# Mutating a nanobody against a bacterial TRCF domain-containing protein

Target, a bacterial TRCF domain-containing protein: VQRDKSECLINLRVDAYIPETYIADGPGRIEAYKRIAAIQTPEDAADVLDELIDRYGDPPPSVSDLVNVSLARVQA

Starting nanobody (numbered sequentially, not by an antibody scheme): QVQLVESGGGLVQAGDSLRLACAASGITSSLLIMGWFRQAPGKEREYIARIIVSGTSTYYADSVKGRYTISRDNAKNTAYLQMNSLKPEDTANYYCAASLIYLTPEEWREYQYWGQGTQVTVSS

In silico complex, binder last:
């Protein structure tokens, strides 16, 4: 879809978010956003993913996209 | 040029155990996830297991849950699949795959690196 047409992937993807069906608790979603935004390394991403999977189950694609965007932003 | 090389396949009897290994080389960054797939003749490729670089979070398909265990040794960049209580239905070509980014089970086709496969044949 739109992803295939974008040669430069600098734009934020509109489908990268935490749905209420995954984390129903508003404060929980805010905390998850904060932890994802703080990712600096692949190991940080793994720690965040470990906790999300443990608490809420395998994340949907919109959450995985959010993690991957954060990880890409901090390319070393 | 990341390369994934599977090993450990073979012919075994129903009820036997087998351990597959997938060695990754040419890596310049951590492989966030490594996974195992299988494909039987005439069937679609099946996503069966995945492990995150931490070694803690694992995924298993219902068809193998309780019988297969995935693990990894990051010092060797190698993933393992321990397969117990094998059945003739487990007969397939087993593929290793890996990604630098996280992919959900639904996104399995987007795995970045794939091995050539190792055959596992389980006779009754």
């Amino acid at each position: 879809v739109q992803r295939d047409k974008s040669e430069c992937l600098i734009n934020l993807r509109v489908d990268a978010y935490i749905p209420e069906t995954y984390i129903a608790d508003g404060p929980g979603r805010i905390e998850a956003y904060k932890r994802i935004a703080a990712i600096q390394t692949p190991e940080d991403a793994a720690d965040v993913l470990d906790e999300l999977i443990d608490r809420y189950g395998d994340p949907p694609p919109s959450v995985s996209d959010l993690v991957n965007v954060s990880l890409a932003r901090v390319q070393a | 040029q990341v390369q994934l090389v599977e090993s450990g396949g073979g012919l075994v009897q129903a009820g036997d155990s087998l351990r597959l290994a997938c060695a990754a080389s040419g890596i310049t960054s951590s492989l966030l996830i490594m996974g195992w797939f299988r494909q039987a003749p005439g069937k679609e490729r099946e996503y069966i297991a995945r492990i995150i670089v931490s070694g803690t979070s694992t995924y298993y398909a219902d068809s193998v849950k309780g019988r297969y265990t995935i693990s990894r040794d990051n010092a060797k960049n190698t993933a393992y699949l321990q397969m117990n209580s094998l059945k003739p239905e487990d007969t397939a070509n087993y593929y290793c795959a890996a990604s630098l980014i996280y992919l959900t089970p639904e996104e399995w086709r987007e795995y970045q690196y794939w091995g050539q496969g190792t055959q596992v044949t389980v006779s009754s």

All structures and binding effects described here were computed, and none was measured.

## Trial 1: L32K/S57N

L32K/S57N ranked far worse than the starting design, which remained the working design. Binder Leu32 in CDR1 had rested against target Ala46 and Leu49, while Ser57 in CDR2 had hydrogen-bonded to target Asp50. The variant could not be placed reliably. A charged lysine on a nonpolar patch is a plausible cause, but the mutations were not separated.

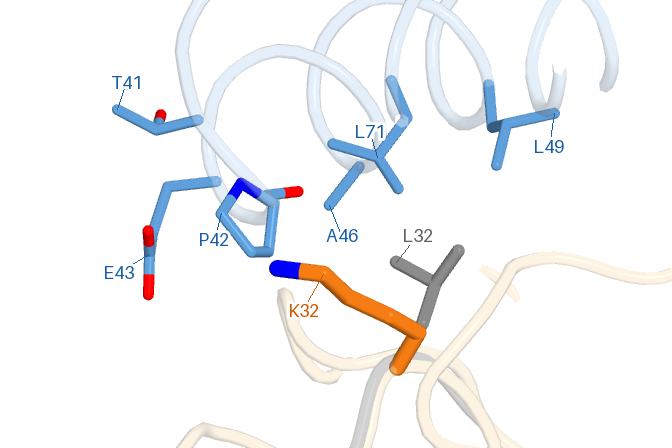
L32K laid onto the earlier pose, with the old side chain gray, the new one orange and target residues, including Ala46 and Leu49, blue. The close-ups each come from a single predicted structure, whose polar contacts are dashed; some don't hold up in repeat predictions, and the text doesn't count them.

## Trial 2: S54V/S57K

With S54V/S57K, predicted affinity decreased, and the pair was dropped. In CDR2, Val54 touched target Glu43 but lacked the hydroxyl that serine had offered to target Asp50. Binder Lys57 lay along target Asp50, Ile53 and Asp54, making a backbone hydrogen bond to Asp50 and a salt bridge to Asp54. Binder Ser30 also lost its hydrogen bond to target Glu43. The new salt bridge apparently did not cover these losses.

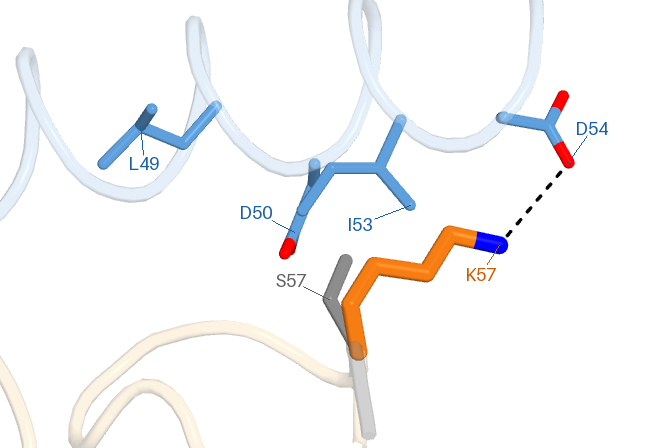
S57K beside target Leu49, Asp50, Ile53 and Asp54.

## Trial 3: V53F

V53F was predicted to be harmless but offered no advantage, so it was not kept. Val53 in CDR2 had only grazed target Pro42 and Ala46, whereas phenylalanine leaned on target Glu43. An aromatic ring probably gains little from covering a charged residue.

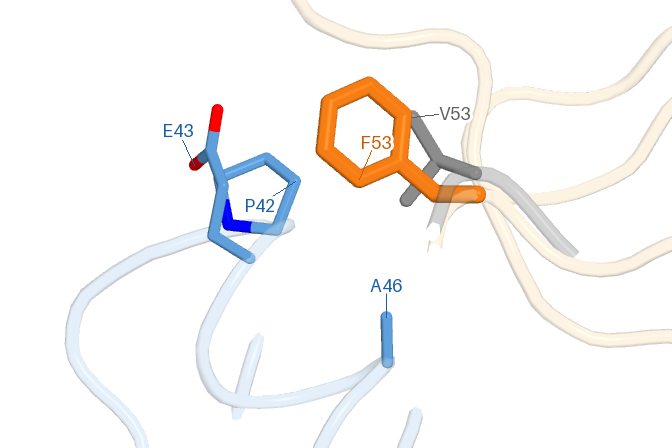
V53F near target Pro42, Glu43 and Ala46.

## Trial 4: S57R/E107A

S57R/E107A ranked about level with the working design and was left behind. Binder Arg57 formed salt bridges with target Asp50 and Asp54, hydrogen-bonded to the Asp50 backbone and touched target Ile53. In CDR3, Ala107 removed a negative charge near target Asp65.

However, the pose shifted. Binder Leu32 traded target Ala46 for Pro42, and binder Val53 settled against target Pro42 and Glu43. Binder Ser54 lost its bond to target Asp50, and binder Tyr102 left target Pro59. The gains and losses may have cancelled.

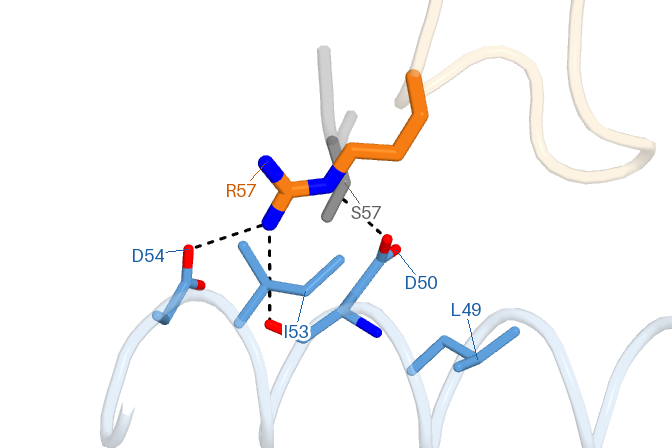
S57R with target Leu49, Asp50, Ile53 and Asp54.

## Trial 5: L32F/I52L

L32F/I52L outperformed the working design in silico and replaced it. Binder Phe32 kept leucine's contacts with target Ala46 and Leu49 and extended to Pro42, Ala45 and Leu71. In CDR2, Leu52 reached target Leu49 as well as the Ala46 that isoleucine had touched.

The pose moved, bringing binder Val53 onto target Pro42. It also cost the hydrogen bonds from binder Ser30 and Ser54, and the contact of binder Tyr102 with target Pro59. Fuller coverage of the hydrophobic patch probably outweighed those losses, although neither mutation can be credited alone.

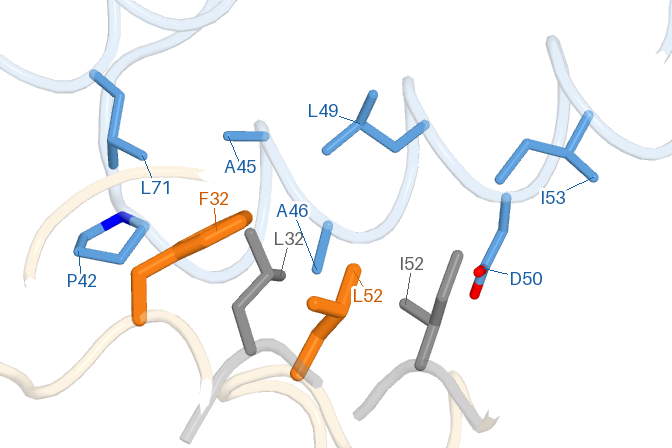
L32F/I52L among target Pro42, Ala45, Ala46, Leu49 and Leu71.

## Trial 6: V53Y/T104Y

V53Y/T104Y was predicted to be very harmful and was discarded. Binder Val53 had sat against target Pro42 and Glu43, while Thr104 in CDR3 had brushed target Pro59 and Ser64. No dependable pose emerged with the tyrosines. Crowding is possible, and the earlier tolerance of Phe53 makes binder position 104 the likelier site, though that test used a different residue and pose.

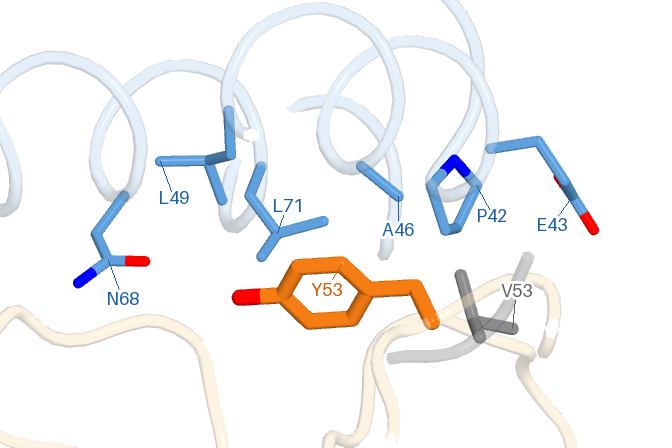
V53Y laid onto the earlier pose, near target Pro42, Glu43 and Ala46.

## Trial 7: G26A/Y102P

Predicted affinity decreased sharply with G26A/Y102P, leaving the working design unchanged. Gly26 in CDR1 had made no lasting target contact. Tyr102 in CDR3, however, had lain against target Leu49 and Ser64 and hydrogen-bonded through its backbone to target Asn68. The variant had no convincing pose. Proline removes the aromatic ring and the backbone NH and restricts loop shape, so it is the stronger suspect, although losing the glycine could also matter.

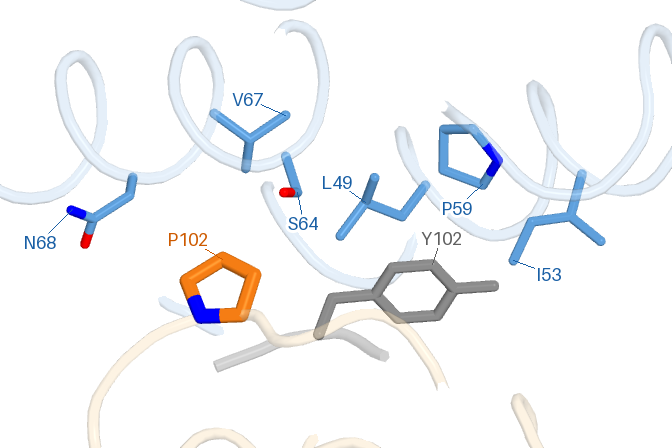
Y102P with target Leu49, Pro59, Ser64 and Asn68.

## Trial 8: E106D

E106D left predicted affinity essentially unchanged and was not adopted in this trial. Neither acid at this CDR3 position held a steady contact with the target. Binder Tyr102 lost its contact with target Ser64, at no evident cost.

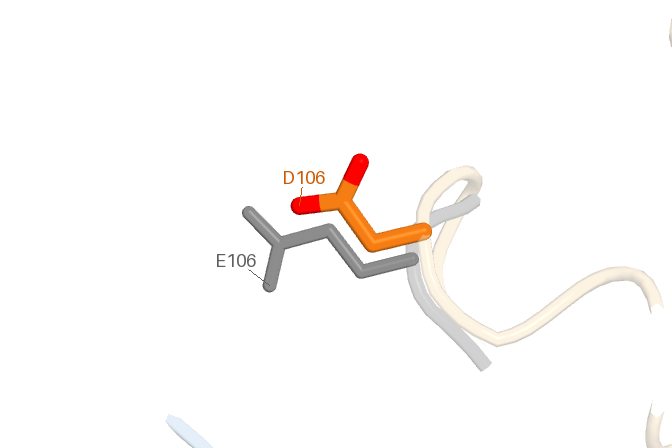
E106D, with no target residue close enough to be drawn.

## Trial 9: F32K/Y102V

F32K/Y102V underperformed badly in silico and was rejected. Binder Phe32 and Tyr102 had both covered target Leu49 and their own neighbouring surfaces, and without them the model found no reliable placement. Lysine brings charge to a nonpolar site, and valine has much less reach than tyrosine. Either change could have been responsible.

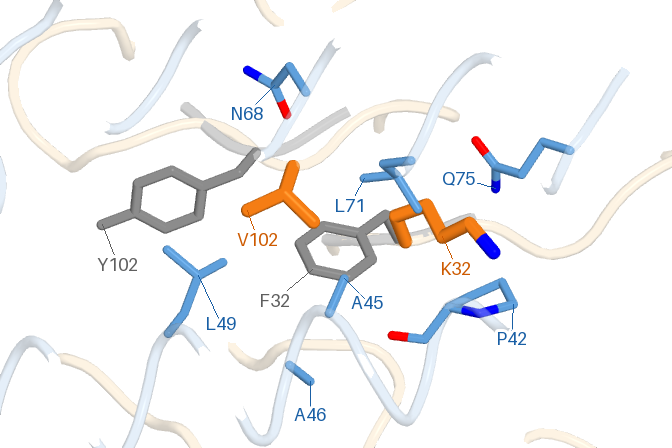
F32K/Y102V laid onto the earlier pose, with target Ala46, Leu49, Asn68 and Leu71.

## Trial 10: S29E

The ranking hardly moved with S29E, so serine stayed. Both serine and glutamate at this CDR1 position only skimmed target Gln75. The added charge seems to have found no useful partner at the rim of the interface.

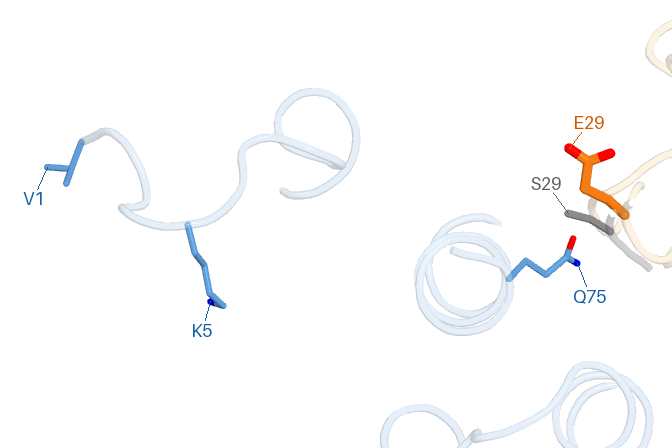
S29E near target Val1, Lys5 and Gln75.

## Trial 11: L103I/E106D

The modelled interaction got stronger with L103I/E106D, which became the working design. Neither CDR3 position made a steady target contact before or after, but binder Pro105, lying between them, now rested on target Asp58.

E106D alone had been neutral on the same background, which points to L103I or to the combination. Isoleucine branches closer to the backbone than leucine and may have favored a loop shape that presented Pro105 to the target.

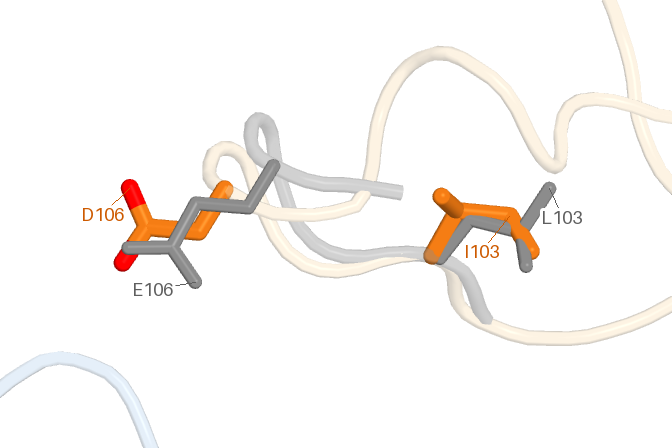
L103I/E106D, with no target residue near enough to be shown.

## Trial 12: R50G

R50G increased predicted affinity and was carried forward. Arg50 in the binder's CDR2 had made only glancing contact with target Ile53, and glycine made no steady contact. Elsewhere, binder Ser54 regained its hydrogen bond to target Asp50, binder Thr56 settled against the same aspartate, and binder Thr104 hydrogen-bonded to the backbone of target Pro59.

In exchange, binder Phe32 and Val53 left target Pro42, and binder Leu52 left target Ala46. Removing a bulky, charged side chain that contributed little may have let CDR2 and CDR3 seat better.

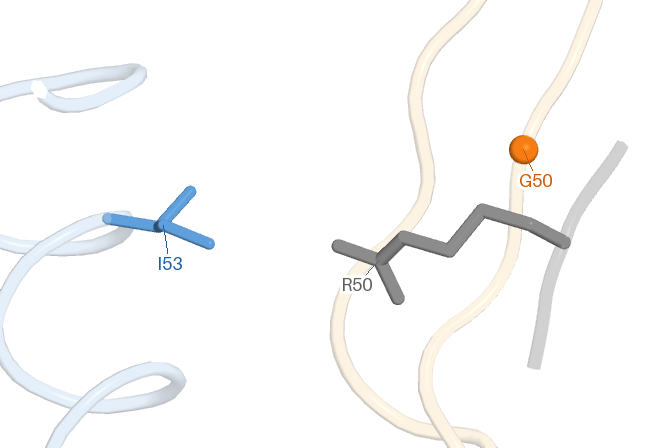
R50G beside target Ile53.

## Trial 13: P105Y/D106T

P105Y/D106T ranked far below the working design and was dropped. Binder Tyr105 did not keep proline's contact with target Asp58, and binder position 106 still had no steady partner. The losses spread, as binder Thr56 left target Asp50, binder Ile101 left target Leu71, and binder Thr104 lost its bond to target Pro59. Proline's rigidity may have been organizing CDR3, although replacing the aspartate could have contributed.

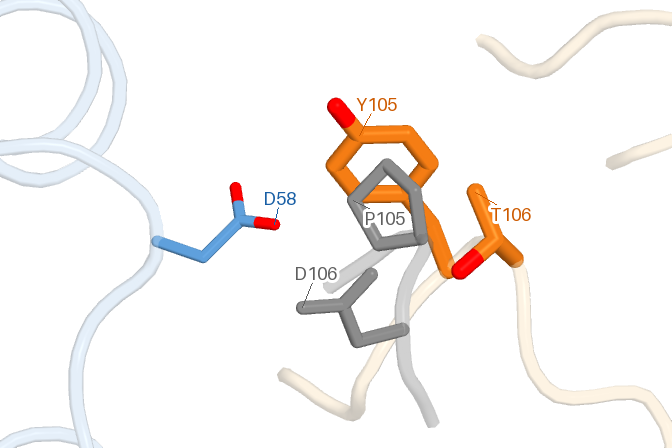
P105Y/D106T near target Asp58, with the old binder laid onto the new pose.

## Trial 14: F32I/S54D

With F32I/S54D, the modelled interaction got much weaker, and neither mutation was kept. Binder Phe32 had covered target Ala45, Ala46, Leu49 and Leu71, and binder Ser54 had bonded to target Asp50. The variant took a different pose, with binder Ile32 against target Tyr17, Tyr33 and Leu66. Binder Asp54 formed a salt bridge with target Arg29 but sat near the like charge of target Glu20.

In the previous pose, isoleucine would probably have covered less of the patch, and aspartate would have faced another acid. Either could have displaced the binder.

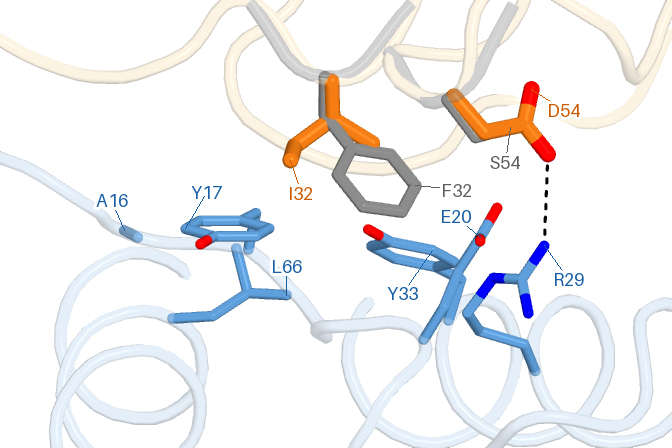
F32I/S54D with target Tyr17, Glu20, Arg29, Tyr33 and Leu66, the old binder laid onto the new pose.

## Trial 15: L100H/T104N

L100H/T104N was predicted to be strongly harmful and was set aside. In CDR3, His100 preserved leucine's backbone hydrogen bond to target Gln75. Binder Asn104, however, lost threonine's bond to the target Pro59 backbone and its contact with target Ser64.

Binder Ser54 and Thr56 also let go of target Asp50, and binder Ile101 of target Leu71. A new backbone bond from binder Ser30 to target Gln75 did not compensate, nor did the return of binder Phe32 and Leu52 to target Pro42 and Ala46. The contacts suggest that losing Thr104 mattered, but it was not tested alone.

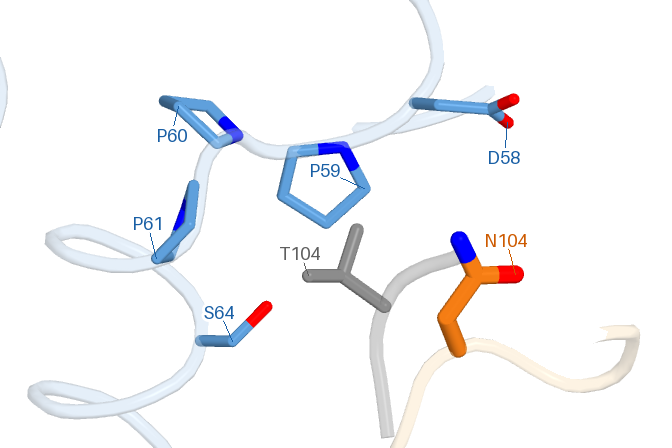
T104N beside target Asp58, Pro59, Pro60, Pro61 and Ser64.

## Trial 16: F32Y

F32Y caused a large decrease in predicted affinity, so phenylalanine stayed. Binder Phe32 had fitted against target Ala45, Ala46, Leu49 and Leu71, whereas the tyrosine variant yielded no trustworthy pose. The only difference was a hydroxyl group, which probably found neither room nor a hydrogen-bond partner among those nonpolar side chains.

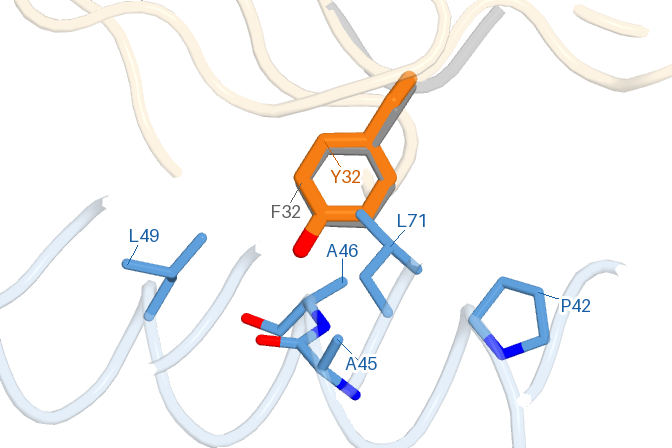
F32Y with target Pro42, Ala45, Ala46, Leu49 and Leu71.

## The final design: L32F/R50G/I52L/L103I/E106D

The best design was the one from trial 12. It ranked far better than the starting nanobody, and its interface was predicted with confidence.

Final sequence: QVQLVESGGGLVQAGDSLRLACAASGITSSLFIMGWFRQAPGKEREYIAGILVSGTSTYYADSVKGRYTISRDNAKNTAYLQMNSLKPEDTANYYCAASLIYITPDEWREYQYWGQGTQVTVSS

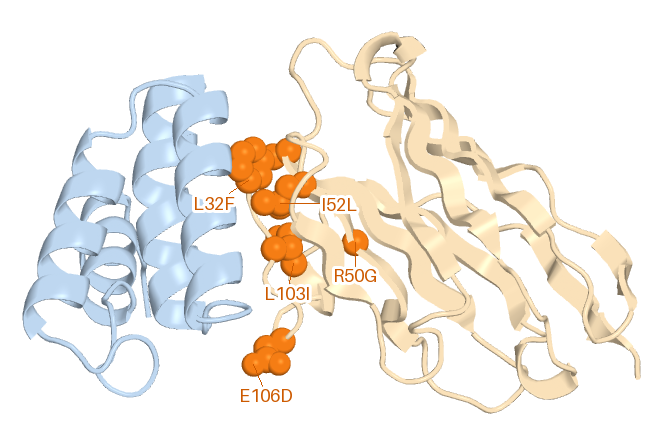
The final complex, with the target pale blue, the binder pale orange and side chains that differ from the start as orange spheres.

## What this target wants from a binder

The predictions favor hydrophobic coverage of target Ala45, Ala46, Leu49 and Leu71, best supplied here by phenylalanine at binder position 32 with leucine at 52. Beside that patch, they favor small hydroxyl-bearing side chains, binder Ser54, Thr56 and Ser57, around target Asp50. Glycine was preferred to arginine at binder position 50. Variants that added salt bridges from binder position 57 brought no net gain.

In CDR3, the favored arrangement has nonpolar Ile101 against target Asn68 and Leu71, and aromatic Tyr102 across target Leu49, Pro59 and Ser64. The backbones of binder Leu100 and Tyr102 bond to target Gln75 and Asn68, respectively. The binder's compact Thr104 bonds to the target Pro59 backbone, and its Pro105 rests on target Asp58, perhaps supported by binder Ile103 and Asp106.

The clearest thing to avoid is a hydroxyl on the ring at binder position 32. With less certainty, because the mutations came in pairs, the predictions also disfavor lysine or isoleucine at binder position 32, aspartate or valine at 54, proline or valine at 102, and larger replacements for Thr104 or Pro105.